# Nanobody mutations against a DUF3152 domain-containing protein

The target is a DUF3152 domain-containing protein from Actinomycetota.

Target sequence, possibly a single domain: MKSSGKFDNTTLNLNAAGSSGTLRTYTVRTETSSGLDANKVAAQIAAVLNDPRSWTGKGSVRFALVAEPAKASFTITLASPVTAAKSCAITSGTCLVGTEVVLDALAWKNTAATYGSDAAGWQSYLVNHGVGTALGKKPANCAKAGKPAPVMMAQQATLGGCAANAWPYP

Starting nanobody, numbered sequentially along the chain: QVQLQESGGGLVQAGGSLRLSCAASGTLVSIDSSGWYRQAPGKEREFVATIDSSGRTVYADSVKGRFTISRDNAKNTVYLQMNSLKPEDTAVYYCAVRPVSDYRTVYWGQGTQVTVSS

All structures and binding effects here are computational predictions, with no experimental measurements behind them.

## CDR1 and CDR2 near target Ser92

Step 1 introduces I31D+S53E. Neither Ile31 in CDR1 nor Ser53 in CDR2 has a steady contact with the target. The pair is predicted to strengthen binding greatly and gives the new parent sequence.

Glu53 rests against target Thr91 and Ser92 and hydrogen-bonds to the Ser92 backbone and Gln156, while Asp31 makes no lasting contact. Nearby, binder Ser33 gains hydrogen bonds to target Thr91 and the Ile90 backbone, and binder Asp32 and Tyr37 each lose one. Glutamate's longer reach plausibly helps, although the two mutations are not tested separately.

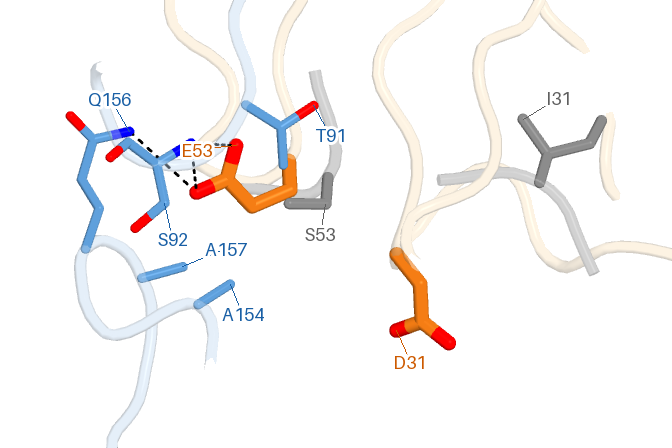
I31D+S53E near target Thr91, Ser92 and Gln156, with old side chains gray, new ones orange and target residues blue. Dashes in these pictures mark polar contacts in a single prediction; some don't hold up in repeat predictions, and the text doesn't count them.

## CDR3 along target Ala89 to Gly98

Step 2 makes R98K in CDR3, where Arg98 lies against target Ala89 and hydrogen-bonds to its backbone and to Thr91. By the model, the variant is much less likely to bind. Lys98 touches only target Ile90, and binder Arg104 loses its bond to the target Gly98 backbone. In this background, lysine's single amine seems unable to replace the bonds of arginine's broad guanidinium group.

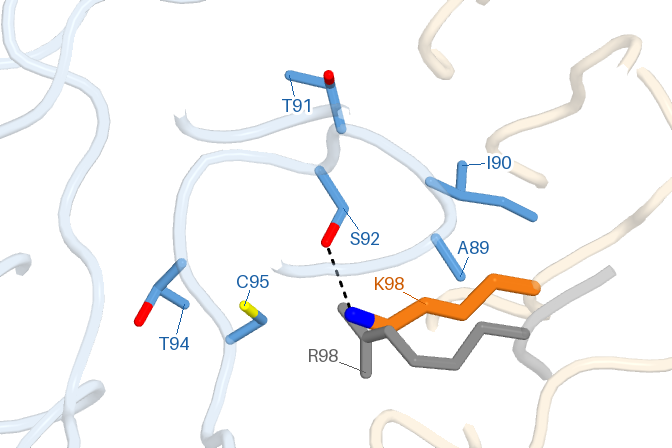
R98K beside target Ala89, Ile90 and Thr91.

Step 3, R104F, replaces a CDR3 arginine that lies along target Leu96 and bonds to the Gly98 backbone. The mutation is computed to be strongly unfavorable. No reliable binding pose emerges, so the new contacts are unknown, but phenylalanine's inability to donate a side-chain hydrogen bond may contribute.

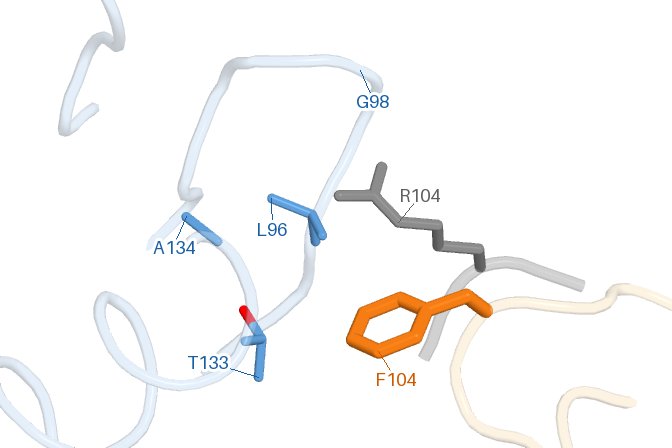
R104F overlaid on the parent pose, with target Leu96 and Gly98.

Step 4 places A96M at the base of CDR3, where Ala96 has no steady target contact. This is predicted to strengthen binding, and the variant becomes the parent sequence. Met96 reaches target Ala89, and binder Arg56 gains a hydrogen bond to target Gln156. The longer nonpolar side chain probably fills space that alanine leaves empty.

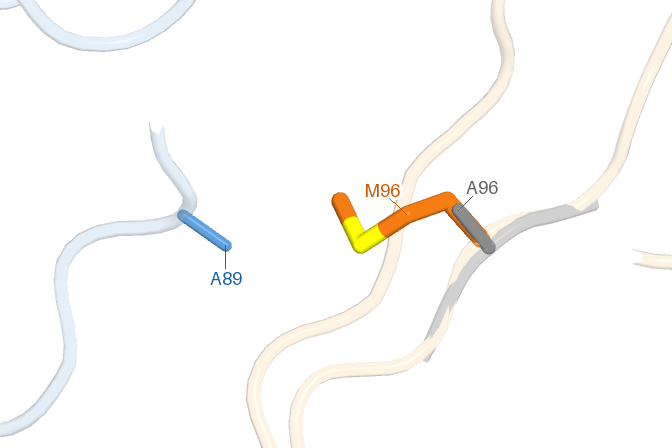
A96M next to target Ala89.

## The loops around target Thr91 and Gln156

Step 5 combines S34M+E53S+V100P. In the binder, Ser34 has no steady contact, Glu53 bridges target Thr91, Ser92 and Gln156, and Val100 grazes target Pro139. Predicted binding weakens sharply. Met34 and Ser53 find no stable partner, Pro100 remains marginal, and binder residues 52, 53, 54 and 56 all lose their bonds to target Gln156. Undoing that network is a likely cause, though the other two mutations may share the cost.

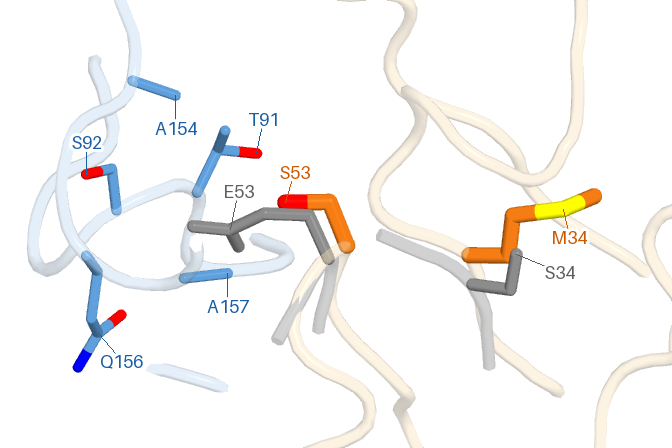
E53S and S34M, with target Thr91, Ser92 and Gln156.

Step 6 makes D32S+R98K+V100I. Binder Asp32 has no steady contact, and Val100 only brushes target Pro139. Binder Arg98 now touches target Ala89 and Cys95 and bonds to the Ala89 backbone. The combination is computed to be favorable and is carried into the parent sequence.

Ile100 settles against target Thr91 and Ala154, Lys98 stays on target Ala89, and Ser32 remains unengaged. A few contacts disappear, including the bond from binder Ser33 to target Thr91. Since R98K alone is unfavorable in step 2, isoleucine's added nonpolar contact may offset it, but Ser32 or the inherited Met96 could also matter.

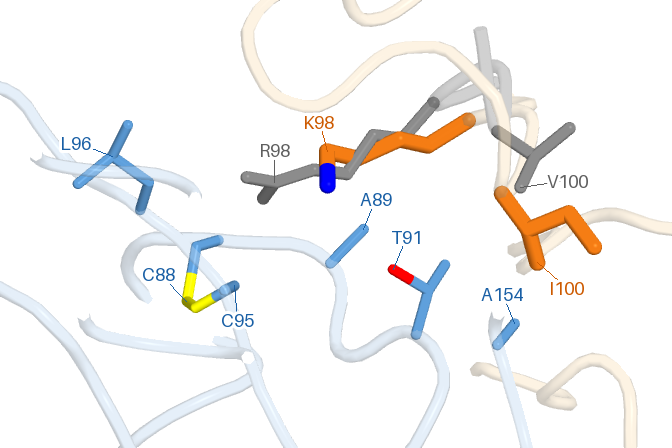
R98K and V100I among target Ala89, Thr91, Cys95 and Ala154.

Step 7 alters CDR2 with D52G+S54N+Y59N. Asp52 hydrogen-bonds to target Gln156, Ser54 sits against target Gln156 and Ala157, and Tyr59 skims target Val82. The model finds this variant far less likely to bind. Gly52 loses contact, both asparagines touch only lightly, and binder Glu53 and Arg104 release target Gln156 and Gly98, respectively. Glycine may loosen the loop, but its effect is not isolated.

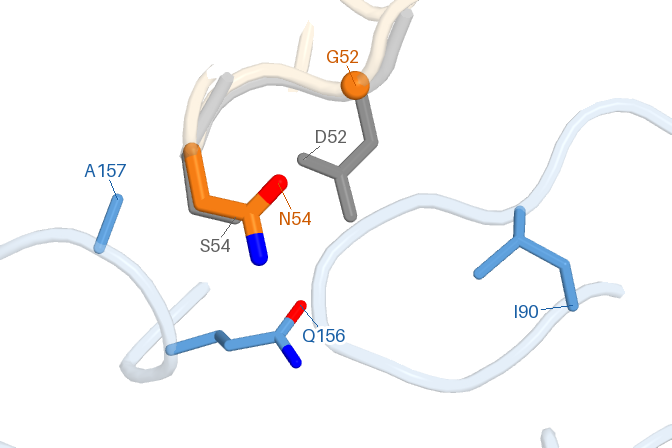
D52G and S54N near target Ile90, Gln156 and Ala157.

In step 8, S33Q lengthens a CDR1 serine that bonds to the target Ile90 backbone. A large weakening of binding is predicted. Gln33 retains that bond and adds contact with target Ala89 and Ile90, yet binder Glu53, Ser54 and Arg104 each lose an interaction. The larger side chain may nudge the neighboring loops out of position.

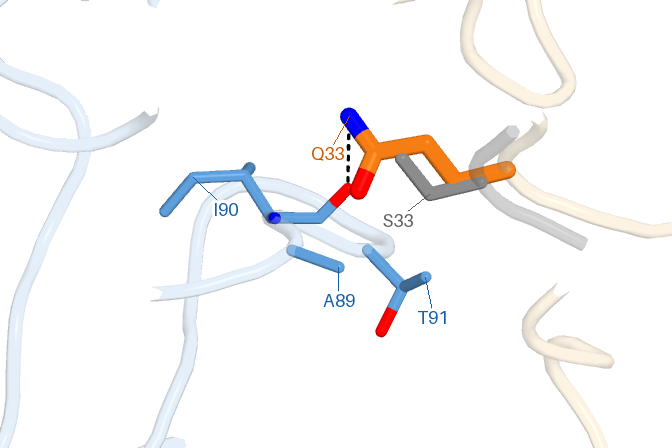
S33Q beside target Ala89, Ile90 and Thr91.

Step 9 tests S54Q, at the CDR2 serine resting on target Gln156 and Ala157. It is computed to be very unfavorable. Gln54 keeps both contacts and hydrogen-bonds to Gln156, but binder Asp52 and Glu53 lose their own bonds to that residue, and Glu53 leaves target Thr91. Glutamine may compete with its acidic neighbors, leaving their charges poorly satisfied.

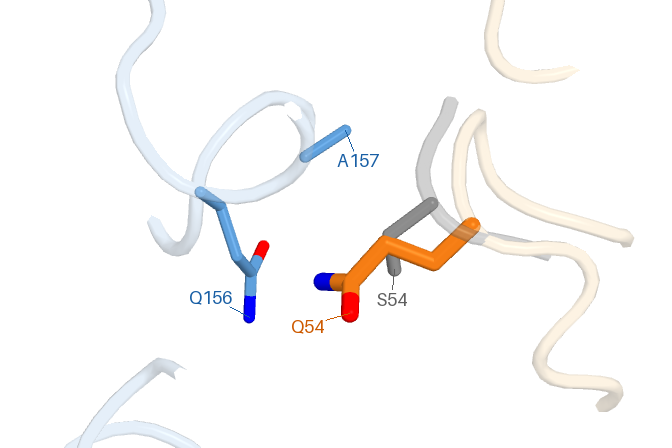
S54Q with target Gln156 and Ala157.

## The patches at target Pro139 and Val82

Step 10 pairs T50F+Y103D. Thr50 in CDR2 has no steady contact, whereas Tyr103 in CDR3 nestles among target His129, Thr133, Pro139 and Met152 and bonds to the Met152 backbone. The variant is less likely to bind, by the model. Asp103 retains only target Pro139, while Phe50 gains contact with target Ala89 and Ile90. Losing tyrosine's broad ring and hydrogen bond probably outweighs that gain.

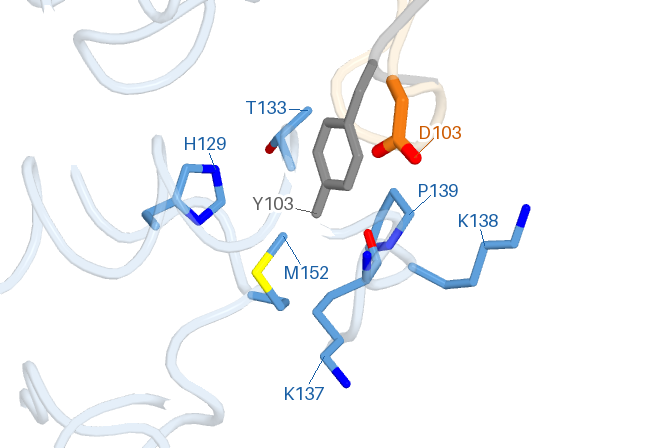
Y103D among target His129, Thr133, Pro139 and Met152.

Step 11, V58I, adds one carbon to a CDR2 valine lying against target Pro81 and Val82. The mutation is predicted to weaken binding. Ile58 touches the same residues, and binder Lys98 even gains a bond to target Thr91, so the contacts do not explain the result.

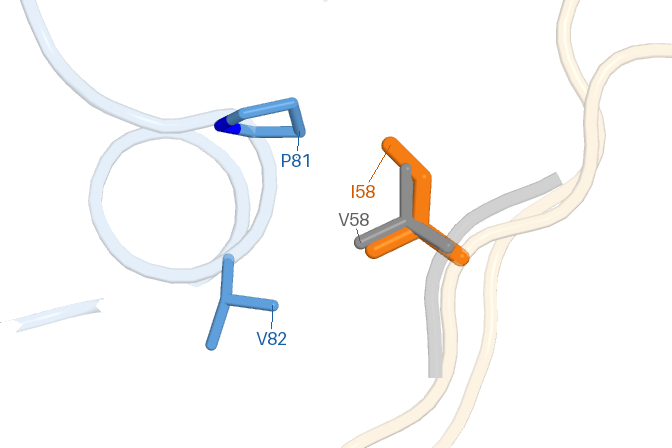
V58I against target Pro81 and Val82.

Step 12 applies D52E+R56K+V58A. Binder Asp52 bonds to target Gln156, Arg56 forms a salt bridge with target Asp104, and Val58 covers target Pro81 and Val82. The set is computed to be highly unfavorable, and the complex cannot be placed with confidence. Both charges are preserved, so altered side-chain geometry or the smaller nonpolar surface at position 58 may be responsible.

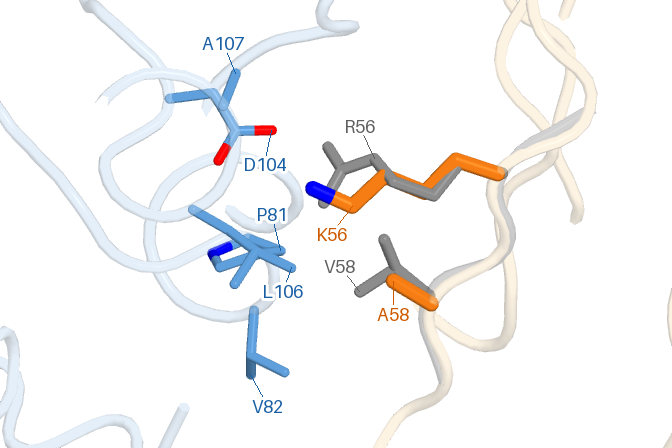
R56K and V58A overlaid on the parent pose, with target Pro81, Val82 and Asp104.

## Along target Ala154 to Ala157

Step 13 makes S54A+K98G+I100L. Binder Ser54 contacts target Gln156 and Ala157, Lys98 contacts target Ala89, and Ile100 contacts target Thr91 and Ala154. Binding is predicted to weaken. Ala54 and Leu100 keep the same partners, but Gly98 only grazes target Ala89 and Thr91. Removing that side chain may cost packing and make CDR3 more flexible, although the three effects are not separated.

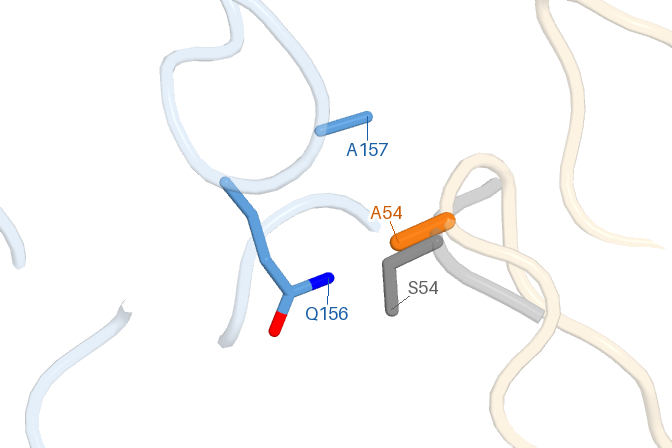
S54A beside target Gln156 and Ala157.

Step 14 tries I100P alone, at the CDR3 isoleucine spanning target Thr91 and Ala154. The model rates it less likely to bind. Pro100 loses both contacts and merely brushes target Pro139, while binder Glu53 loses its bond to target Gln156. This suggests that isoleucine's packing is useful, though proline may also distort the loop.

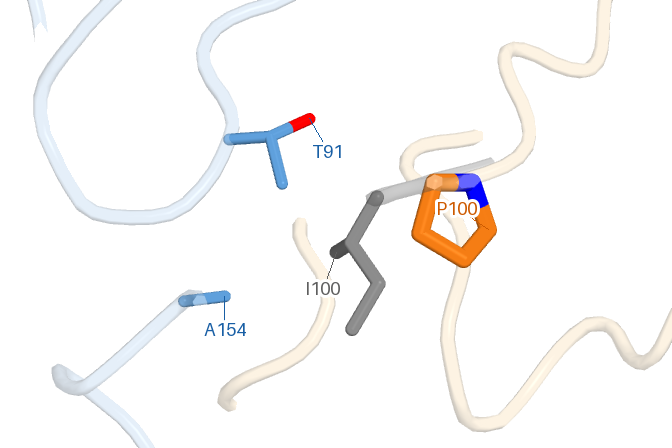
I100P near target Thr91 and Ala154.

Step 15 introduces D52L+E53H+S54H. All three original CDR2 residues engage target Gln156; Glu53 also holds target Thr91 and Ser92, and Ser54 touches target Ala157. Predicted binding is essentially unchanged, and the parent sequence stays.

Leu52 and His53 make only glancing contacts. His54 lies against target Gln156 and Ala157 and bonds to the former, while binder Arg56 gains contact with target Leu106. Replacing both acids may avoid the cost of stranded charges, but the contacts alone do not explain why so many losses are tolerated.

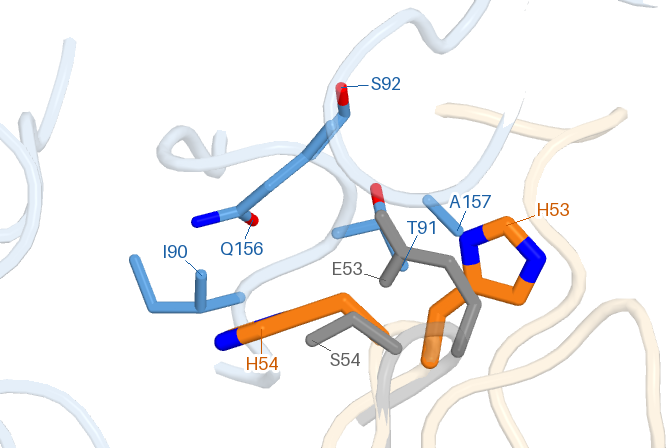
E53H and S54H with target Thr91, Ser92, Gln156 and Ala157.

## The whole interface

The best design comes from step 6 and carries I31D+D32S+S53E+A96M+R98K+V100I. Its interface is confidently predicted, and by the model it is far more likely to bind than the starting nanobody.

Final sequence: QVQLQESGGGLVQAGGSLRLSCAASGTLVSDSSSGWYRQAPGKEREFVATIDESGRTVYADSVKGRFTISRDNAKNTVYLQMNSLKPEDTAVYYCMVKPISDYRTVYWGQGTQVTVSS

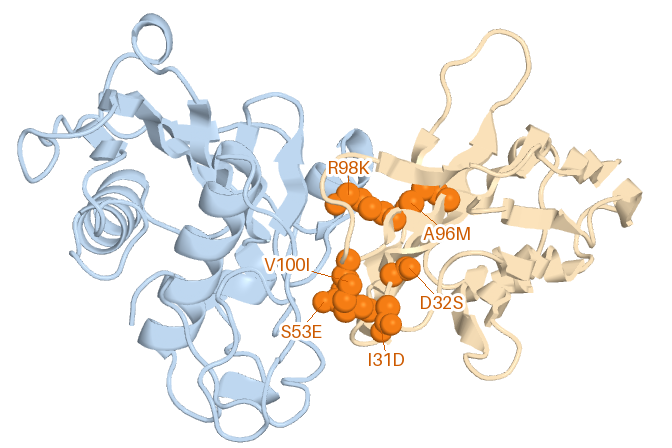
The final complex, with the target pale blue, the binder pale orange and side chains that differ from the start as orange spheres.

In CDR3, the predictions favor nonpolar side chains with enough reach: Met96 on target Ala89, and Ile100 on target Thr91 and Ala154. They also favor keeping aromatic Tyr103 by target Met152 and the hydrogen-bonding Arg104 by target Gly98. Binder position 98 appears to suit a long basic residue, with lysine accepted only alongside other mutations.

Elsewhere in the binder, they favor small serines at 33 and 54, with Asp52 and Glu53 bonded to target Gln156, although Leu52, His53 and His54 together fare similarly. The favored design also keeps Arg56 paired with target Asp104, Val58 on target Pro81 and Val82, and the untested framework residues Tyr37 and Phe47 on target Ala85. The predictions argue against glutamine at binder position 33 or 54, isoleucine at 58, proline at 100 and phenylalanine at 104, and, less certainly, against glycine at 52 or 98 and aspartate at 103.